Designing a minibinder against an EfeO-type cupredoxin-like domain

The target was an EfeO-type cupredoxin-like domain-containing protein from the Terrabacteria group.

Target sequence: MEETAENVAFTQTSLTAPAGQGFAIQFANKDSGTQHNIEIKKPDGSDAFKGEIFAGPGERTYSVPPLAAGTYPFVCTVHPTSMMGTLTVK

Starting binder, the first parent: SALYRFIRYLADLARDRSPEEARELIRILMTKEILRDFKAAVKENAGPEAVRKHSKILDRLERTGKLSDKDLDELLAIAVESEEAAKRAAQ

Modelled complex:
Amino acid sequence: MEETAENVAFTQTSLTAPAGQGFAIQFANKDSGTQHNIEIKKPDGSDAFKGEIFAGPGERTYSVPPLAAGTYPFVCTVHPTSMMGTLTVK
Amino acid sequence: SALYRFIRYLADLARDRSPEEARELIRILMTKEILRDFKAAVKENAGPEAVRKHSKILDRLERTGKLSDKDLDELLAIAVESEEAAKRAAQ
């Protein structure tokens, strides 16, 4: 699946993944000189996954481990109130 | 703006998710640090009068960081109200 950071925003704020299967996120950071990542939180508030933070422009492939069915908020660690989304695992 | 996107995200949760699911997502995200940004987002998108109207809950949440199910429902309602106000101002 794909996600992009541009203008300090995620271009897709709703993602879907299959339960119990690892998946890859192709993350493009288009913001030159600005650090971004994807951090996926568990329902208990701990991290399910935290991608490498890197400055744009560039790309990273994040390998997310299998997740239980549920709804997981995701943010950019550096910009958690301007870059938010929801991952639905089902 | 970043504060508008924050308000929009919360308003979308209220519209697109069941109340129970929206509460769960907000509870995960709304730490004391994030609650300060929520108050600022309400002020930017709906004005200082909206902050005053909801000051009791906004101040209590900022002070304690604790959110009941009623508090979460109220925050989601405030987010929807704030986004609607911002949309009207932009027309």

The structures here were computed, not measured, and so was every effect on binding, which was judged from how a structure prediction model rated the interface.

1. Binding with tryptophan in place of Tyr9, histidine in place of Arg17 and tyrosine in place of Leu25 was predicted to worsen, so the parent stayed. In the parent, Tyr9 on the first helix lay against the target's Met84 and Gly85, with hydrogen bonds to the Gly85 backbone and to Thr86. Arg17, in the loop that follows, hydrogen-bonded to the target's Thr88, and Leu25 on the second helix covered Thr71 and Pro73. The mutant complex could not be placed with confidence. Tryptophan lacks tyrosine's hydroxyl, which may have mattered, but three mutations came together and the blame can't be divided.

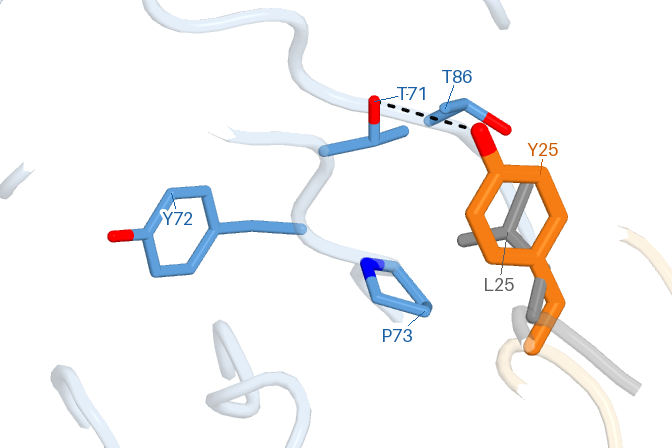
Tyrosine in place of Leu25, with the old side chain in gray, the new one in orange and the target's Thr71, Tyr72, Pro73 and Thr86 in blue. The close-ups each come from a single predicted structure, whose polar contacts are dashed; the text counts only contacts that most of the models share.

2. The mutant with lysine in place of Glu20, glutamate in place of Asp69 and aspartate in place of Glu83 was predicted to bind the target about as avidly as the parent, and it was not carried forward. Residue 20 is on the second helix, and 69 and 83 are on the fifth. None of the three held a steady contact with the target before or after. Asp37 did lose its packing on the target's Thr81, with little predicted consequence. Changes this far from the target probably had little to act on directly.

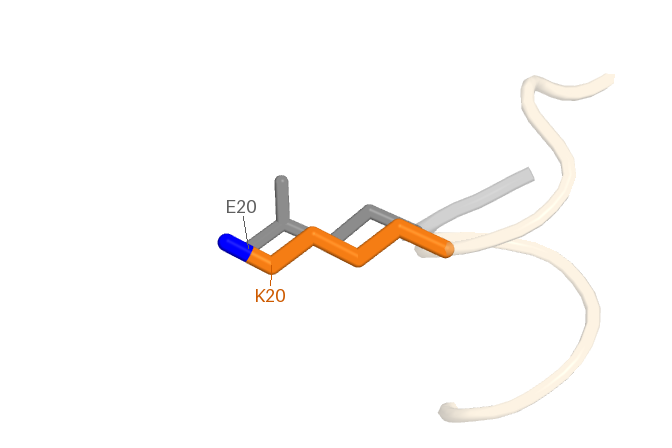
Lysine in place of Glu20, with no target residue close enough to be drawn.

3. With tryptophan in place of Ala2 and serine in place of Glu24, the binder's engagement with the target was predicted to be preserved, about level with the parent, which stayed. Ala2, near the start of the first helix, had only grazed the target's Thr81 and Ser82, while tryptophan lay firmly against both. On the second helix, residue 24 touched Pro43 only lightly, as glutamate or as serine. The larger ring presumably offered more surface, yet the added contact brought no clear predicted gain.

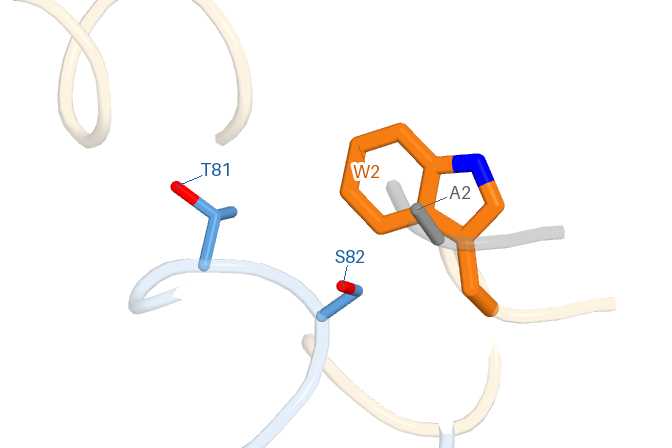
Tryptophan in place of Ala2, beside the target's Thr81 and Ser82.

4. Binding with lysine in place of Glu21 and tyrosine in place of Ile28 was predicted to worsen, and the parent was kept. Both positions are on the second helix. Glu21 had packed against the target's Thr71 and hydrogen-bonded to it, and Ile28 had nestled among Lys41, Pro43 and Pro73. The model settled on no reliable arrangement for the mutant. Lysine reversed the charge at 21, and tyrosine put a bulkier, more polar side chain at 28. Either could have done the harm.

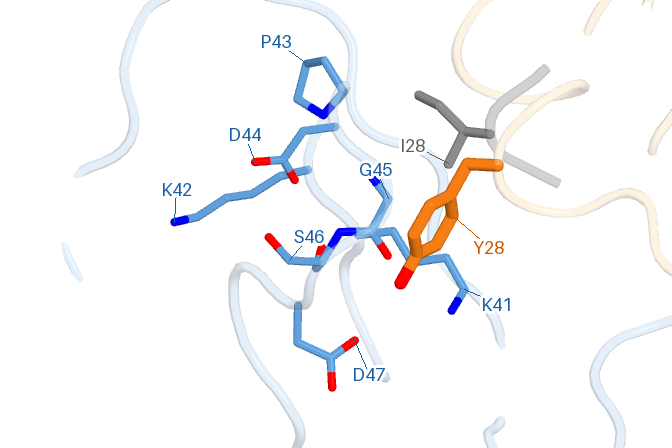
Tyrosine in place of Ile28, laid onto the parent's pose, near the target's Lys41, Lys42, Pro43, Asp44, Gly45, Ser46 and Asp47.

5. The mutant with lysine in place of both Tyr9 and Leu25 was predicted to bind the target less avidly than the parent, which stayed in place. Tyr9 had combined packing on the target's Met84 and Gly85 with hydrogen bonds to the Gly85 backbone and Thr86, and Leu25 had rested on Thr71 and Pro73. The new interface was too uncertain to read. Lysine has no aromatic ring, and it is charged where leucine was greasy, so it was probably a poor stand-in at either site, though neither was tested alone.

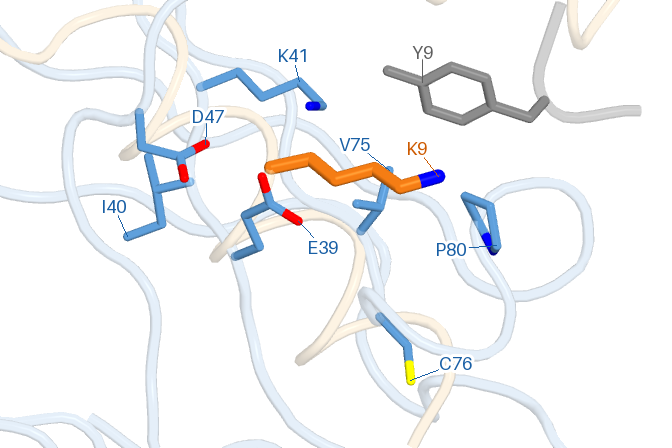
Lysine in place of Tyr9, laid onto the parent's pose, with the target's Glu39, Ile40, Lys41, Asp47, Val75, Cys76 and Pro80.

6. With proline in place of Arg17 and glutamate in place of Asp69, the binder's engagement with the target was predicted to be impaired, and the parent was retained. Arg17 had hydrogen-bonded to the target's Thr88 from its loop, whereas Asp69 had no steady contact. The mutant's pose was not trustworthy. Proline's side chain can't form hydrogen bonds, so losing the link to Thr88 is a likely cause. Glutamate at 69 had also been part of the second mutant, where binding was predicted to hold, which turns suspicion towards proline.

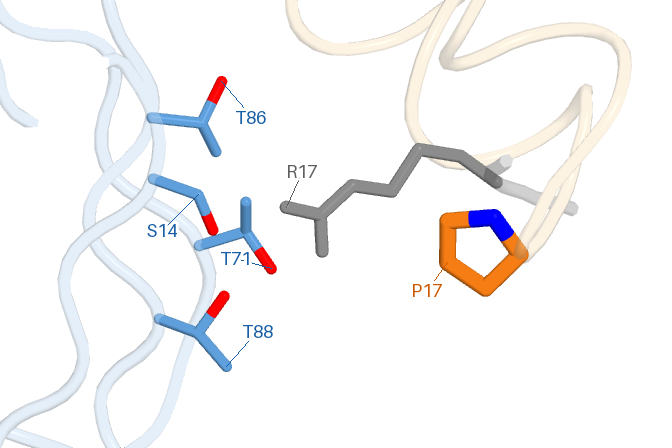
Proline in place of Arg17, laid onto the parent's pose, near the target's Ser14, Thr71, Thr86 and Thr88.

7. Binding with glutamine in place of Phe6, valine in place of Leu29 and histidine in place of Ile34 was predicted to worsen, leaving the parent unchanged. These residues came from the first, second and third helices. Phe6 had covered the target's Thr81 and Met84, Leu29 had sat on Pro73, and Ile34 had sat on Thr81. No dependable pose emerged for the mutant. Two greasy side chains had become polar and the third had shrunk, which probably weakened the nonpolar contact, though the share of each is unknown.

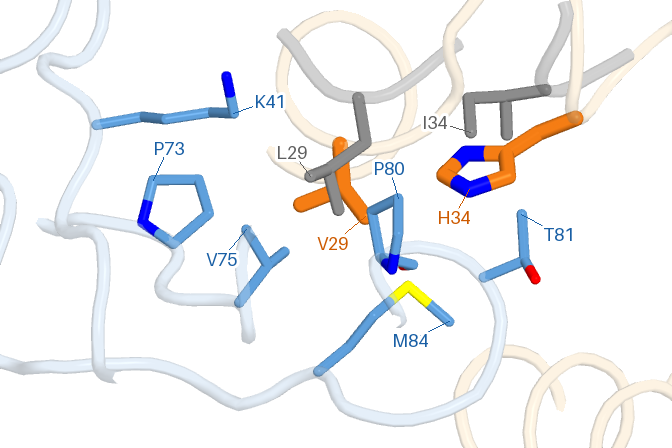
Valine in place of Leu29 and histidine in place of Ile34, with the target's Lys41, Pro73, Val75, Pro80, Thr81 and Met84.

8. The mutant with tyrosine in place of Glu21 was predicted to bind the target less avidly than the parent, so the parent stood. This was a single mutation, and the predicted loss belongs to it alone. Glu21 had both packed on the target's Thr71 and hydrogen-bonded to it. With tyrosine there, the model no longer found a confident placement. Tyrosine can also form hydrogen bonds, but it is bulkier and lacks glutamate's negative charge, and that difference may explain the result.

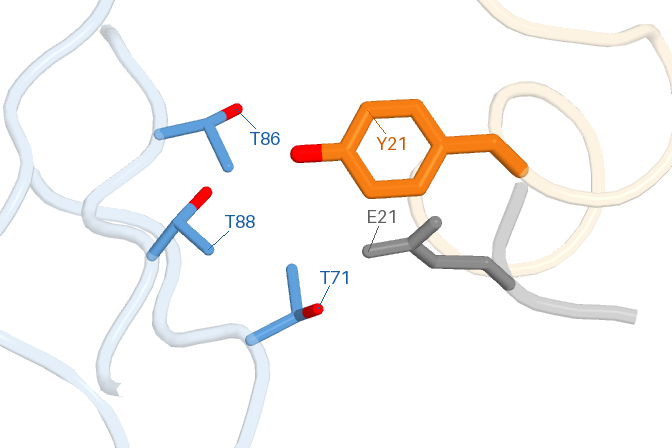
Tyrosine in place of Glu21, near the target's Thr71, Thr86 and Thr88.

9. With tryptophan in place of Phe6 and phenylalanine in place of Ile28, the binder's engagement with the target was predicted to be impaired, and the parent remained. Phe6 had packed on the target's Thr81 and Met84, and Ile28 on Lys41, Pro43 and Pro73. The mutant's contacts could not be assigned with any certainty. Both replacements were still greasy but larger, so the likeliest trouble was size. Which one was too big, if not both, stayed open.

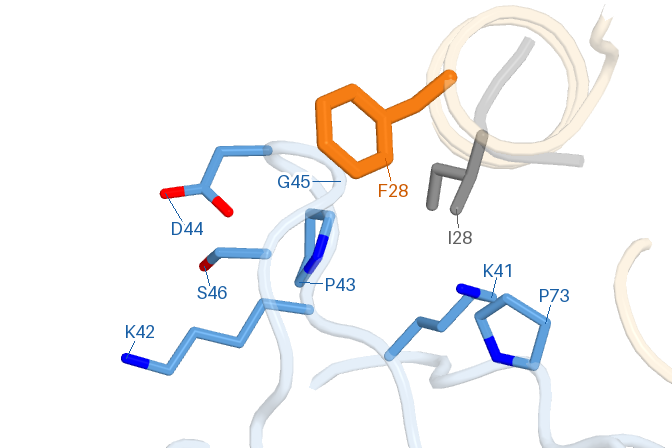
Phenylalanine in place of Ile28, laid onto the parent's pose, with the target's Lys41, Lys42, Pro43, Asp44, Gly45, Ser46 and Pro73.

10. Binding with leucine in place of Phe6, arginine in place of Glu24 and lysine in place of Glu33 was predicted to improve, and this mutant became the new parent. Leu6 kept the contacts with the target's Thr81 and Met84. Arg24 hydrogen-bonded to Thr71, side chain and backbone, where glutamate had only brushed Pro43. Lys33, on the third helix, came just within reach of Thr81. Elsewhere, Arg5 lost its hydrogen bond to the Val8 backbone, and Ile34 moved from Thr81 to Met84. Arginine's long, polar side chain probably helped, but the three were not separated.

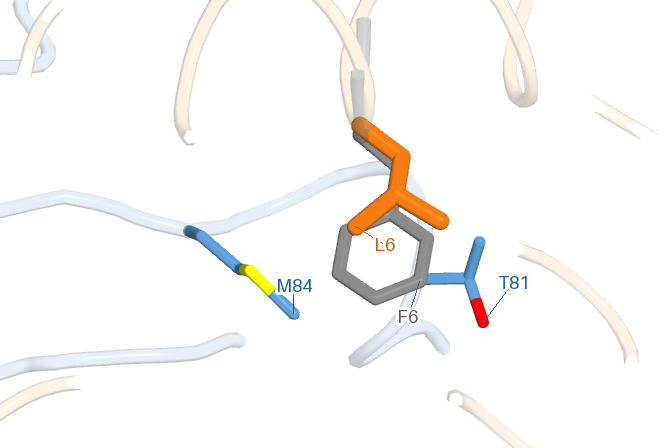
Leucine in place of Phe6, beside the target's Thr81 and Met84.

11. The mutant with threonine in place of Leu61 was predicted to bind the target more avidly than the parent, and it took over as parent. Residue 61 is on the fourth helix and had no steady contact with the target as either residue. The changes appeared elsewhere: Leu29 gained packing on Met84, and Ile34 regained Thr81. Any benefit was therefore presumably indirect, and the contacts don't show how it arose.

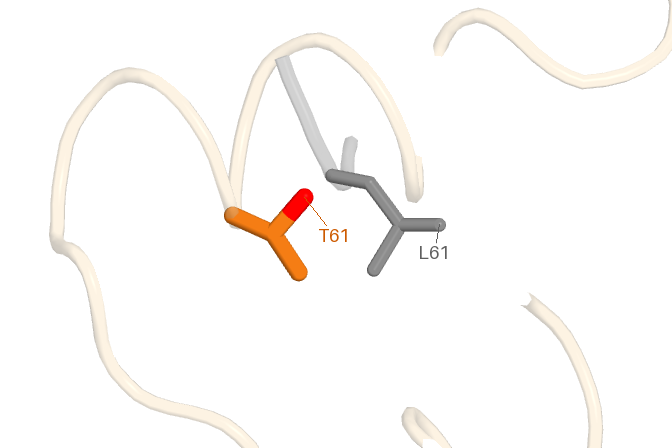
Threonine in place of Leu61, with no target residue close enough to be drawn.

12. With asparagine in place of Ala2 and histidine in place of Arg5, the binder's engagement with the target was predicted to be impaired, and the parent was kept. Asn2 packed on the target's Ser82, and His5 still met Ala9 and Ser82, as arginine had. The visible loss was at Ile34, which let go of Pro80 and Thr81. Losing that nonpolar contact may explain the result, though it doesn't say which mutation was responsible.

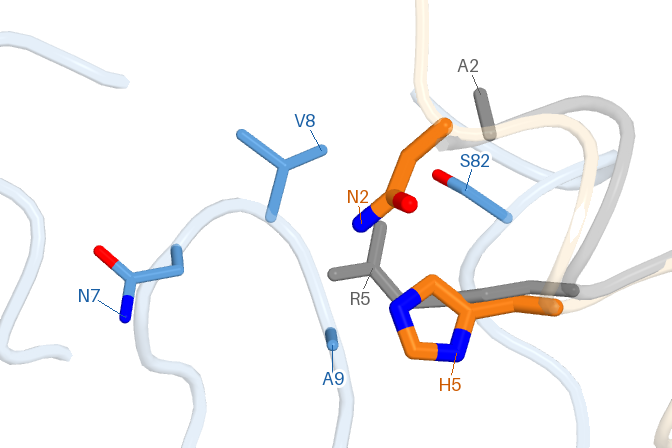
Asparagine in place of Ala2 and histidine in place of Arg5, with the target's Asn7, Val8, Ala9 and Ser82.

13. Binding with lysine in place of Ala40 and leucine in place of Glu83 was predicted to improve, and the pair was carried forward in a new parent. Residue 40 is on the third helix and 83 on the fifth. Neither had a steady contact with the target before or after, and no other contact changed. The contacts leave this gain unexplained.

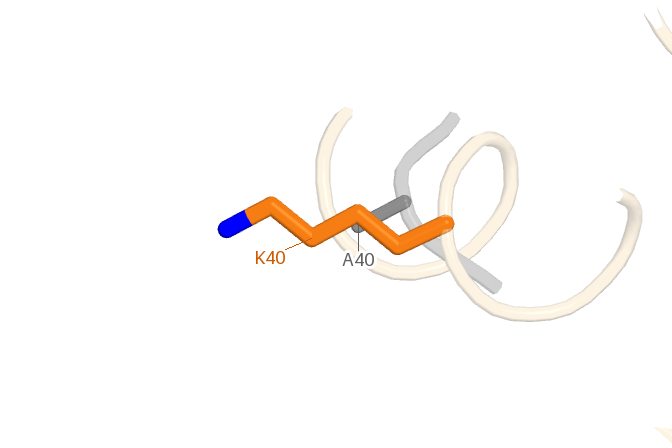
Lysine in place of Ala40, with no target residue close enough to be drawn.

14. The mutant with isoleucine in place of Glu21, serine in place of Leu25 and phenylalanine in place of Leu29 was predicted to bind the target far less avidly than the parent, which stayed. All three positions line the second helix. Glu21 had bonded to and packed on the target's Thr71, Leu25 had covered Thr71, Pro73 and Thr86, and Leu29 had covered Pro73 and Met84. No credible pose was left. Isoleucine can't hydrogen-bond through its side chain, and serine is small and polar, so several contacts were probably lost at once.

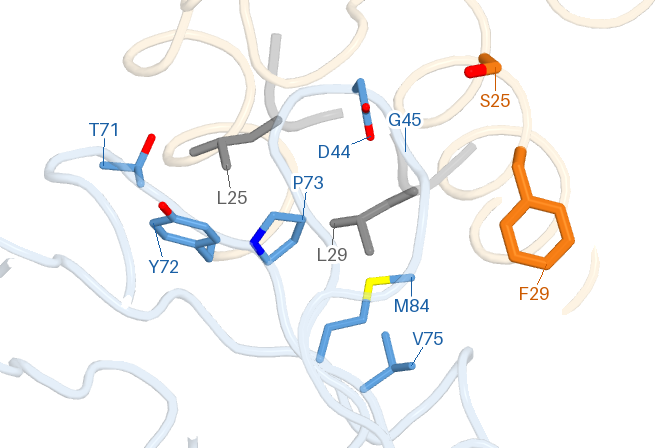
Serine in place of Leu25 and phenylalanine in place of Leu29, laid onto the parent's pose, with the target's Asp44, Gly45, Thr71, Tyr72, Pro73, Val75 and Met84.

15. With methionine in place of Leu6, leucine in place of Tyr9 and serine in place of Asp37, the binder's engagement with the target was predicted to be severely impaired, and the parent held its place. Leu6 had packed on the target's Thr81 and Met84. Tyr9 had its contacts with Met84, Gly85 and Thr86, and Asp37, on the third helix, hydrogen-bonded to Thr81. The mutant's interface could not be resolved. Leucine has neither tyrosine's ring nor its hydroxyl, a likely part of the damage, though the other two may have contributed.

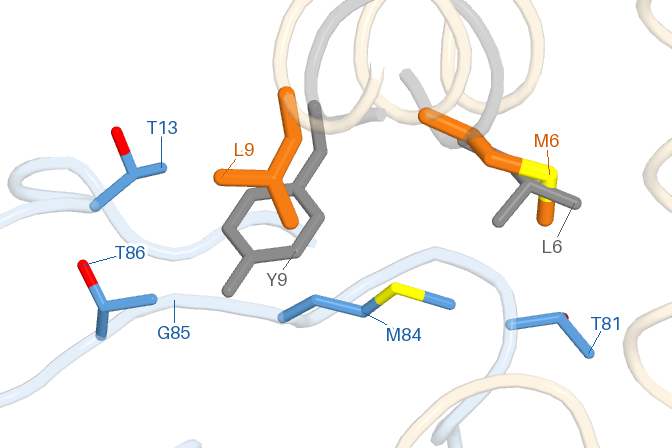
Methionine in place of Leu6 and leucine in place of Tyr9, near the target's Thr13, Thr81, Met84, Gly85 and Thr86.

16. Binding with tyrosine in place of Asn45 and glutamate in place of Asp69 was predicted to improve, and both mutations were kept. Residue 45 is on the third helix and 69 on the fifth, and neither touched the target steadily before or after. The one gain was at Arg17, which now also packed on the target's Thr86. How such distant changes led to it is not clear from the contacts.

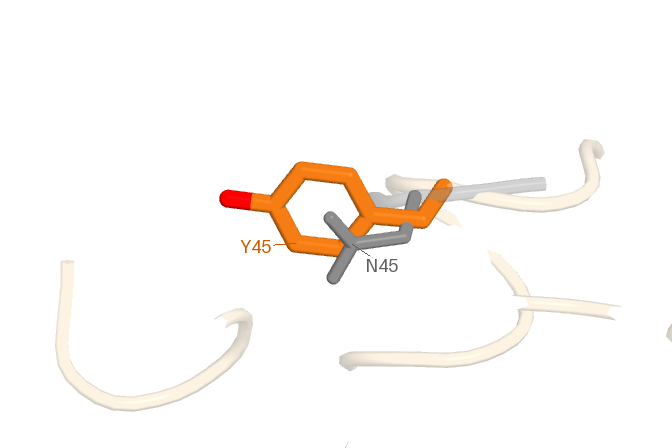
Tyrosine in place of Asn45, with no target residue close enough to be drawn.

That last mutant was the overall best, predicted to bind far more strongly than the starting binder.

Final binder: SALYRLIRYLADLARDRSPEEARRLIRILMTKKILRDFKKAVKEYAGPEAVRKHSKILDRTERTGKLSEKDLDELLAIAVESLEAAKRAAQ

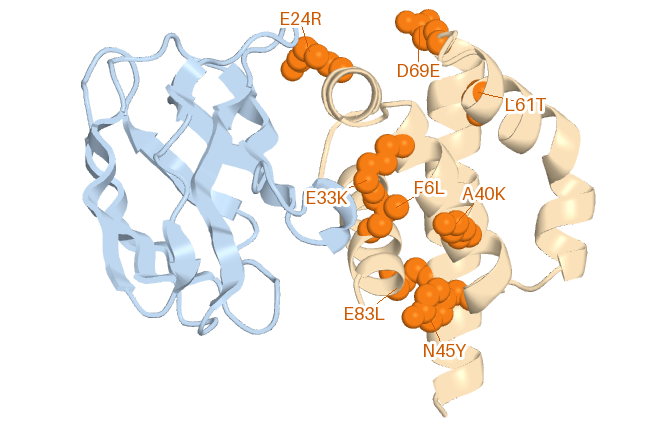
The whole final complex, with the target in pale blue, the binder in pale orange and the side chains that differ from the start as orange spheres.

So what does this target want from a binder? The predictions favor a greasy strip of moderate size: leucine at 6, 25 and 29 and isoleucine at 28 and 34, set against the target's Pro73, Thr81, Met84 and their neighbors. Polar, charged or larger replacements there appeared only in mutants predicted to bind worse, although always alongside other mutations. Phenylalanine at 6 also served in the starting binder.

Around that strip, they favor side chains that can hydrogen-bond. Tyr9 reached Gly85 and Thr86, and tryptophan, lysine and leucine all appeared there in weaker mutants. Glu21 paired with Thr71, and tyrosine alone was enough to spoil the prediction. Arg17 met Thr88, and proline looked like a poor substitute. Asp37 and Lys33 both hydrogen-bonded to Thr81 in the final model, and Arg24 to Thr71, though the last two arrived together with Leu6.

Away from the target, threonine at 61 earned its predicted gain alone. Lysine at 40 with leucine at 83, and tyrosine at 45 with glutamate at 69, are best treated as pairs. The advice, then, is to keep the greasy strip and its polar partners intact, avoid oversized or charged side chains within the strip, and explore the positions that face away from the target.